# Reshaping a nanobody against arsenate reductase ArsC

The target was bacterial arsenate reductase ArsC.

Target sequence: MPDPFRVLFICTANACRSQMAEALLRHMDPARFHAASAGAHPVGFIHPLAIDTMNALGVSTAGQYSKSWSVYENEPVDLVITLCDAAAAEPCPRWGGPAVTVHWPTDDPVAQPGADADRRDFALQTAHRLRDRIRRLIELDVSALPRHELTRRLDAIGLC

Starting nanobody, numbered sequentially along the chain: EVQLVESGGGVVQPGGSLRLSCAASGFTFSRAFMYWYRQAAGIERELIASISPEGYTDYVDSVKGRFTISRDNSENTMYLQMNSLRAEDTGLYYCASLTITKRGWEVTATLYWGQGTLVTVSS

The predicted pose of the binder on its target:
Amino acid sequence: MPDPFRVLFICTANACRSQMAEALLRHMDPARFHAASAGAHPVGFIHPLAIDTMNALGVSTAGQYSKSWSVYENEPVDLVITLCDAAAAEPCPRWGGPAVTVHWPTDDPVAQPGADADRRDFALQTAHRLRDRIRRLIELDVSALPRHELTRRLDAIGLC
Amino acid sequence: EVQLVESGGGVVQPGGSLRLSCAASGFTFSRAFMYWYRQAAGIERELIASISPEGYTDYVDSVKGRFTISRDNSENTMYLQMNSLRAEDTGLYYCASLTITKRGWEVTATLYWGQGTLVTVSS
Repeated sequence: MPDPFRVLFICTANACRSQMAEALLRHMDPARFHAASAGAHPVGFIHPLAIDTMNALGVSTAGQYSKSWSVYENEPVDLVITLCDAAAAEPCPRWGGPAVTVHWPTDDPVAQPGADADRRDFALQTAHRLRDRIRRLIELDVSALPRHELTRRLDAIGLC
Repeated sequence: EVQLVESGGGVVQPGGSLRLSCAASGFTFSRAFMYWYRQAAGIERELIASISPEGYTDYVDSVKGRFTISRDNSENTMYLQMNSLRAEDTGLYYCASLTITKRGWEVTATLYWGQGTLVTVSS
């Protein structure tokens, strides 16, 4: 049995977007993928928007916490997916092996103005977009593709 | 053994101020996220403020601008400065610390609690 493919989702705060992405991948394919998330500058808690949105989709966030990406320093990471421009621009920790790094730009539901209902709708649409992208990741033969081809296909997913 | 000991609670009039302290031991304080929670009678504990190891702070809206969380890593102590106190701020205030234990990709987060210090805001 091949080792699970280790995917680390990154945003600055690790409060919402990366937490939802971690929960979604873990929910959708825990046998093939080992999902985690972290932040460049973590806040230390999961934002209620992320918890509420995942609950609305029937997806558990149990056991998840906001944490620094430095906790994964020197760990074998196969794929790093940055979800915000600021985190993509920051010097990342050294991973324990070669990792593919791609950027999936994702607007921050926490930063959206407006009424609570509008913010909840935005967070749900963000979760649907993340789920669609993660479904496309799951459809790839990640263990068989050459690194350059894997990168190309993952970059293309981030444009959808 | 993780120990968190709150102090500084008391009785204060509306509009008054109090400063809470949390003395910590049994873990690497400078690497831990630290929190203040409060619990009013008949209500679940609520997070009111957090501070990262680096000193970045976050607050719930109801205390923002009135409360200030801070830490002194050299003294293993966290503080909560509470200004412009209101009757709804009455409650038991808890210090909490998040400890992360990692074994490879397995990450376990445990929240440790103090015993609480009582704050009563009454006219």

The structures and effects on binding described here were all computed, so they are plausible predictions rather than measurements.

## 1. F33D and D58G

With F33D in CDR1 and D58G in CDR2, the variant greatly underperformed the starting baseline in silico. Binder F33 had rested against target P42, V43 and G44, and binder D58 against target F45. The variant could not be placed reliably, perhaps because a charge suited the first patch poorly and glycine left the second uncovered.

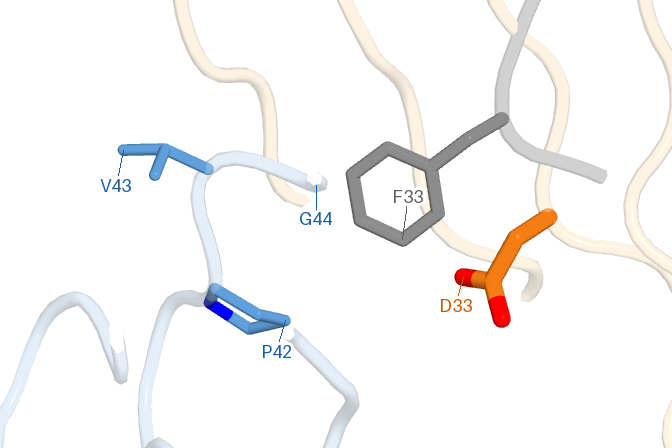
F33D is shown beside target P42, V43 and G44, with the old side chain gray, the new one orange and target residues blue. Here and below, any dashes link polar atoms that lie close in one sampled model; the text follows the consensus of the predictions, so the two can differ.

## 2. D58Y and W105F

Pairing D58Y with the CDR3 swap W105F roughly matched the baseline in silico, and neither was kept. Y58 reached target V43 as well as F45. F105 still lay against target R6, H34, A36, Y72 and V77, but lacked tryptophan's contact with V7 and hydrogen bond to the P76 backbone. Gains and losses may have cancelled.

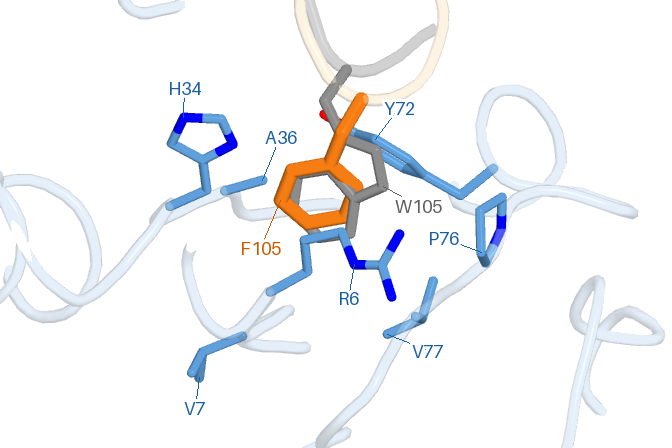
W105F is shown among target R6, V7, H34, A36, Y72, P76 and V77.

## 3. F33M and D58Y

The variant carrying F33M and D58Y outperformed the baseline in silico and replaced it. Y58 again spanned target V43 and F45, whereas M33 touched only target P42. Binder S52 also settled against that proline, and binder E54 gained hydrogen bonds to target S68 and S70, although CDR3 lost some contact with target V71 and P76. Flexible methionine may have let CDR2 fit more closely, but neither swap was tested alone.

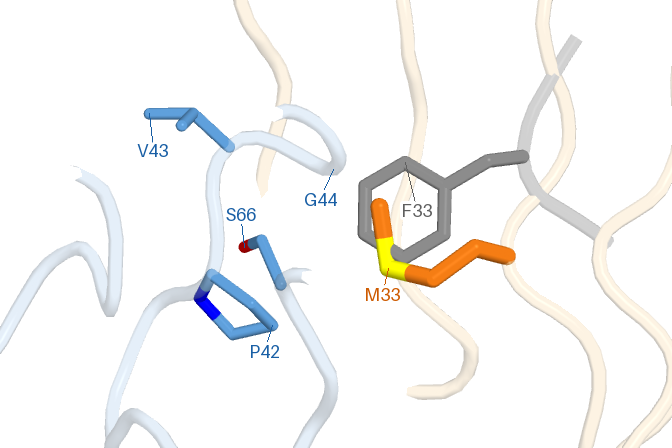
F33M is shown near target P42, V43, G44 and S66.

## 4. Y56E and Y58N

Together, Y56E and Y58N underperformed the new baseline by a wide margin in silico. Binder Y56 had leaned on target H41 and hydrogen-bonded to it, while E56 only grazed it. N58 retained target V43 but lost F45, and binder M33 and S52 left target P42. The CDR2 rings probably supplied broad surfaces that smaller polar groups could not replace.

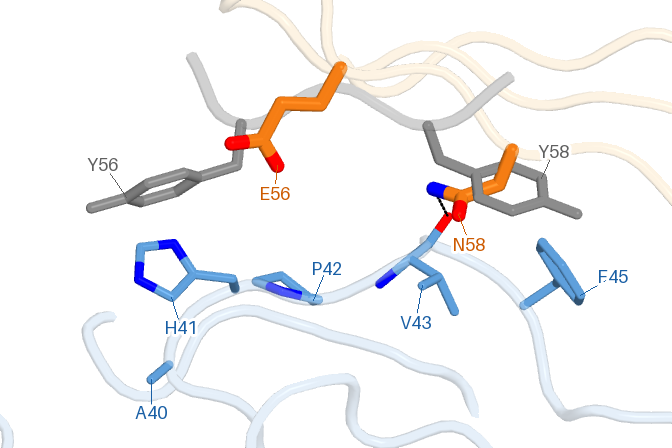
Y56E and Y58N appear with target A40, H41, P42, V43 and F45.

## 5. Y56L and Y58L

Leucines at the same sites, Y56L and Y58L, also underperformed severely in silico. L56 touched target H41 without a hydrogen bond, and L58 reached target V43 but not F45. Binder E54 lost its bond to target S68. Hydrophobicity alone was apparently insufficient, suggesting that ring shape or reach mattered at one or both positions.

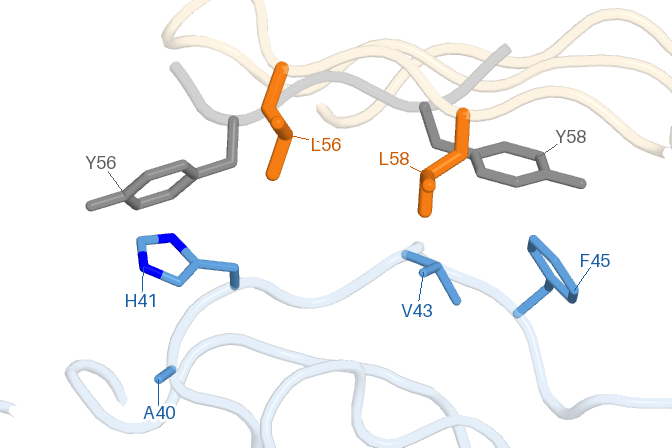
Y56L and Y58L appear with target A40, H41, V43 and F45.

## 6. Y58W

The single swap Y58W performed on a par with the baseline in silico, so tyrosine stayed. Tryptophan covered the same target residues, V43 and F45. This suggested that the nonpolar patch called for an aromatic face, with little need for the tyrosine hydroxyl.

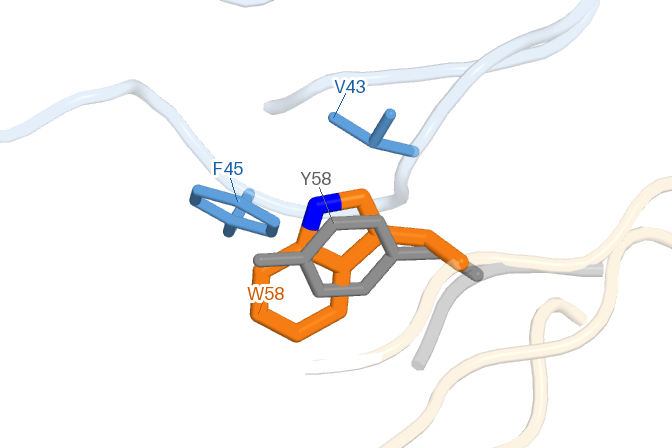
Y58W is shown against target V43 and F45.

## 7. E54H and W105Q

Combining E54H with W105Q gave a variant that greatly underperformed in silico. Binder E54 had hydrogen-bonded to target S68 and S70, while binder W105 had nestled among target R6, H34, A36, Y72, P76 and V77. No dependable binding arrangement emerged. Removing the carboxylate, the large ring or both could have been responsible.

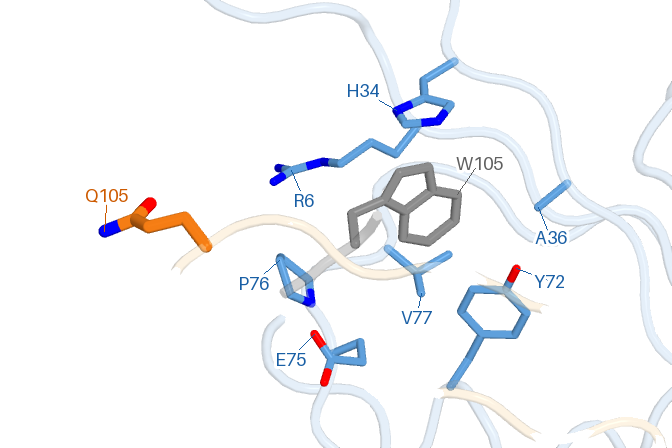
W105Q is overlaid on the baseline pose, near target R6, H34, A36, Y72 and V77.

## 8. W105Y

On its own, W105Y underperformed the baseline in silico. Tyrosine left the site that tryptophan had filled and met target D3 as the nanobody shifted. Binder Y35 traded its hydrogen bond from the backbone of target G44 to that of S66, and binder framework residue L47 lost target F45. The hydroxyl may have been hard to accommodate in the largely nonpolar site.

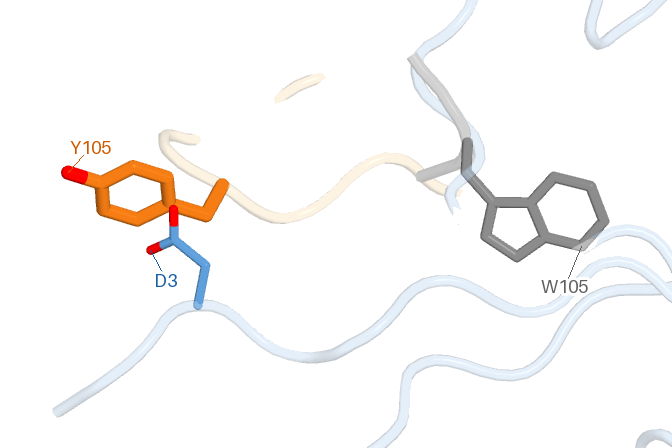
W105Y appears beside target D3, with the baseline binder superposed on the variant's pose.

## 9. M33F and V107T

Restoring phenylalanine through M33F, alongside V107T, led the variant to underperform in silico. F33 regained target V43 and G44, while binder position 107 gave up target Y72 for packing and a hydrogen bond with target Y65. However, binder E54 lost its bonds to target S68 and S70. This fitted the idea that methionine helped seat CDR2, though threonine could also have contributed.

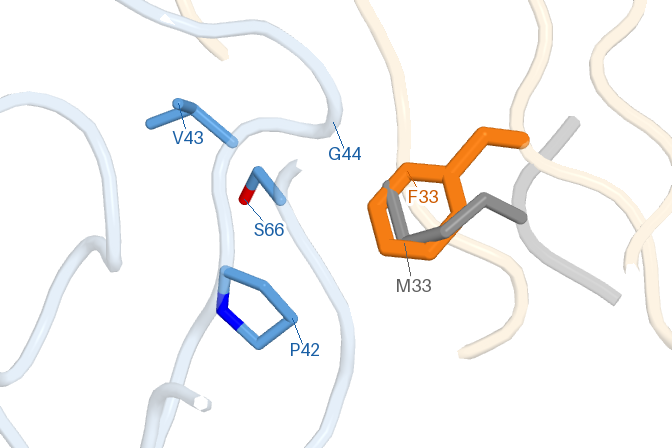
M33F is shown near target P42, V43, G44 and S66.

## 10. S50L and Y56H

The CDR2 swaps S50L and Y56H underperformed sharply in silico. Binder S50 had hydrogen-bonded to the backbone of target V43, which a leucine side chain cannot do. In a shifted pose, L50 lay against target F45, and H56 had no consistent partner where tyrosine had held target H41. Extra bulk at position 50 may have displaced the binder.

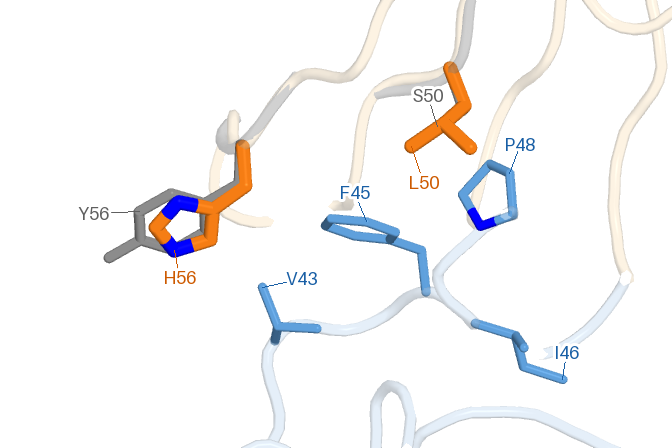
S50L and Y56H appear with target V43, F45, I46 and P48, with the baseline binder superposed on the variant's pose.

## 11. Y35S and K102R

Introducing Y35S and K102R left performance essentially unchanged in silico, and the baseline stood. Like lysine, R102 formed a salt bridge with target E75 and a hydrogen bond to the backbone of target V71. S35 lost tyrosine's hold on target G44, but binder M33 spread onto target V43 and G44, possibly compensating.

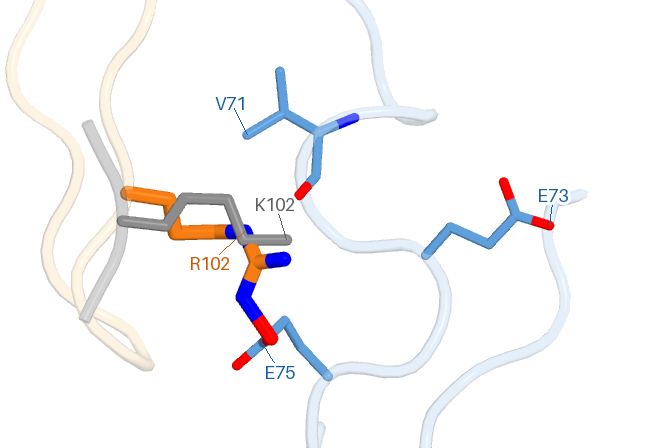
K102R is shown with target V71, E73 and E75.

## 12. G104K and E106T

With G104K and E106T in CDR3, the nanobody underperformed in silico. Binder G104 had only brushed target E75, and lysine found no lasting partner. T106 still touched target H34 but lacked glutamate's hydrogen bond. The pose moved, separating binder W105 from target R6. Losing either glycine's flexibility or that bond may have disturbed the loop.

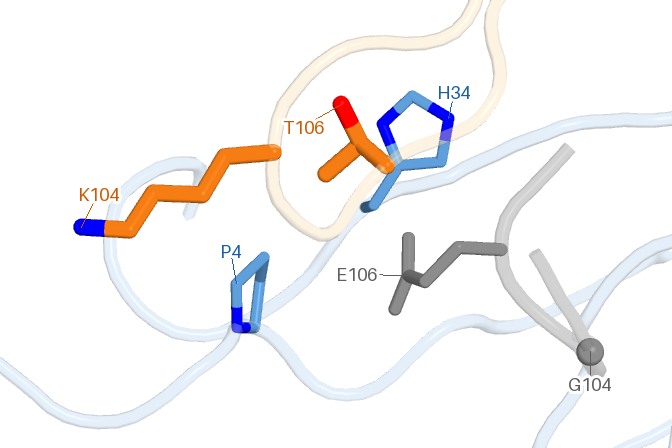
G104K and E106T appear with target P4 and H34, with the baseline binder superposed on the variant's pose.

## 13. L98D and W105F

The combination of L98D and W105F outperformed the baseline in silico, and both swaps were carried forward. D98 gave up leucine's contact with target Y65 without finding another. F105 lost target P76 but added V7 and L8, and its backbone hydrogen-bonded to target E75. The compact, nonpolar ring may have fitted more snugly against the target's strands. Yet W105F had brought no net gain in variant 2, so it could not be credited alone.

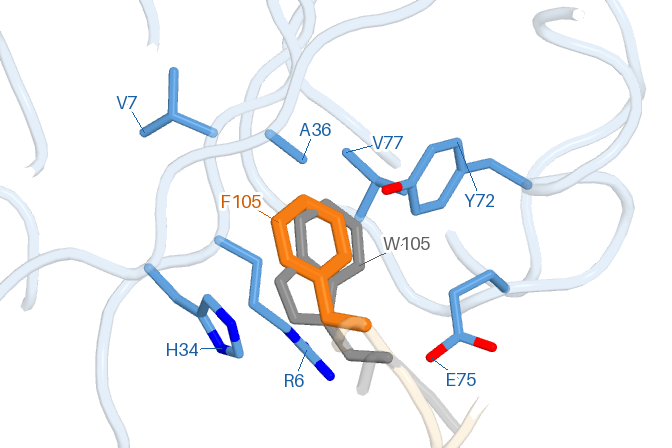
W105F is shown among target R6, V7, H34, A36, Y72, E75 and V77.

## 14. E54D and E106Y

Adding E54D and E106Y made the variant underperform the updated baseline heavily in silico. No trustworthy pose was obtained. Binder E106 had scarcely met target H34, whereas binder E54 had bonded to target S68 and S70. Aspartate kept the charge but may have been too short to reach those serines, although disruption by the bulky tyrosine remained possible.

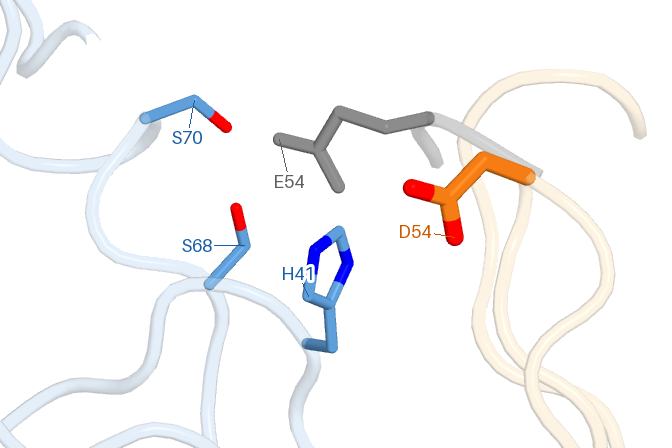
E54D is shown with target H41, S68 and S70.

## 15. T101R

A lone CDR3 swap, T101R, outperformed the baseline in silico and was retained. Neither threonine nor arginine made persistent contact with the target, although binder F105 now also touched target A35. An indirect effect on the loop was conceivable, but the contacts did not clearly explain the gain.

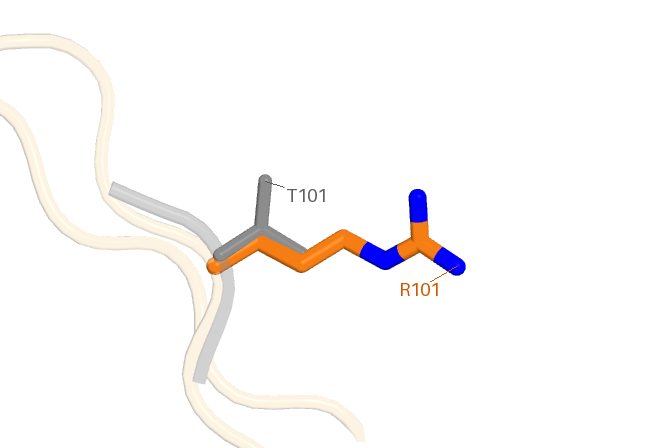
T101R is shown with no target residue close enough to draw.

## 16. E54A and F105N

The variant bearing E54A and F105N drastically underperformed this baseline in silico. Alanine removed the group that had bonded to target S68 and S70, and asparagine replaced the ring lodged among target V7, L8, A36, Y72 and V77. As in variant 7, changing both sites left no credible complex, and their separate contributions remained unresolved.

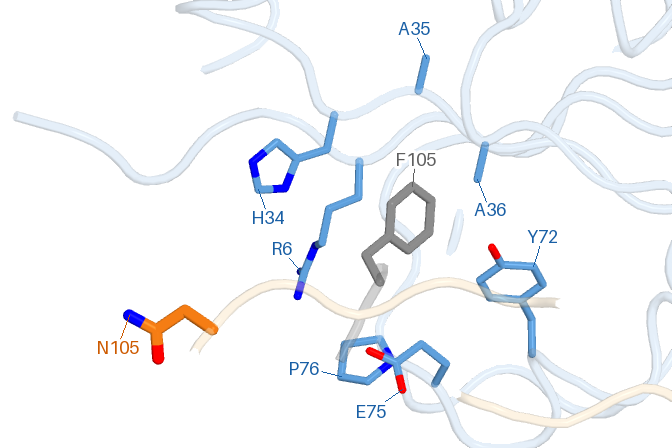
F105N is overlaid on the baseline pose, near target R6, H34, A35, A36, Y72 and E75.

## 17. Y56H and Y58W

Y56H together with Y58W ran about level with the baseline in silico, and the pair was not adopted. H56 stayed against target H41 without the hydrogen bond, and W58 covered target V43 and F45. Rings at both positions therefore seemed sufficient, which made S50L the likelier source of trouble in variant 10.

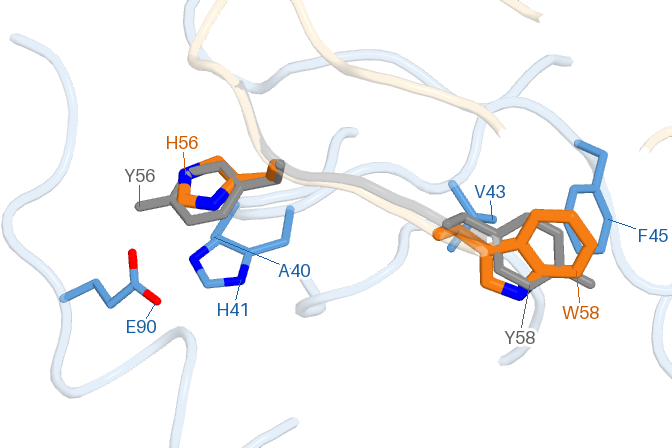
Y56H and Y58W appear with target A40, H41, V43, F45 and E90.

## The resulting design and what ArsC favors

The best design was variant 15, carrying F33M, D58Y, L98D, T101R and W105F. It far outperformed the starting nanobody in silico, and its interface was predicted with confidence.

Final sequence: EVQLVESGGGVVQPGGSLRLSCAASGFTFSRAMMYWYRQAAGIERELIASISPEGYTYYVDSVKGRFTISRDNSENTMYLQMNSLRAEDTGLYYCASDTIRKRGFEVTATLYWGQGTLVTVSS

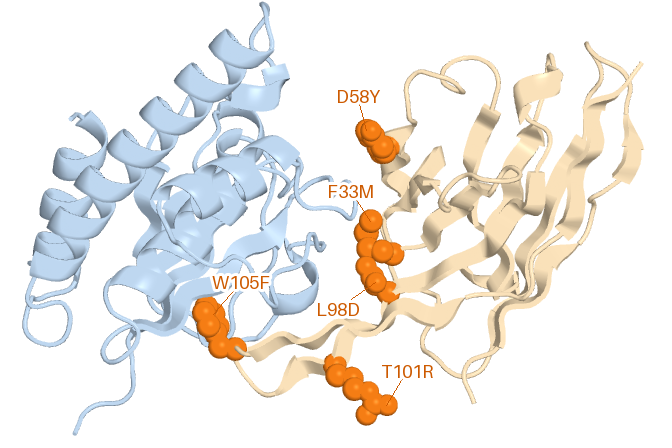
The whole complex is shown with the target pale blue, the binder pale orange and side chains that differ from the start as orange spheres.

In the binder's CDR3, the predictions favored a hydrophobic ring at 105, phenylalanine or tryptophan, between the target strands bearing R6 and A36 and the helix bearing Y72. A positive side chain at binder 102 complemented target E75, while binder V107 and A109 lay against target K67, Y72 and Y65.

In CDR2, they favored aromatic residues at 56 and 58 facing target H41, V43 and F45, a small hydrogen-bonding serine at 50, and glutamate at 54 reaching target S68 and S70. Methionine at binder 33 accompanied this arrangement.

The predictions argued against tyrosine or small polar residues at binder 105, removing both rings at 56 and 58, adding bulk at 50, shortening or neutralizing E54, and replacing G104 and E106 together. Most of these preferences came from paired swaps, so they were firmer for the combinations than for any single position.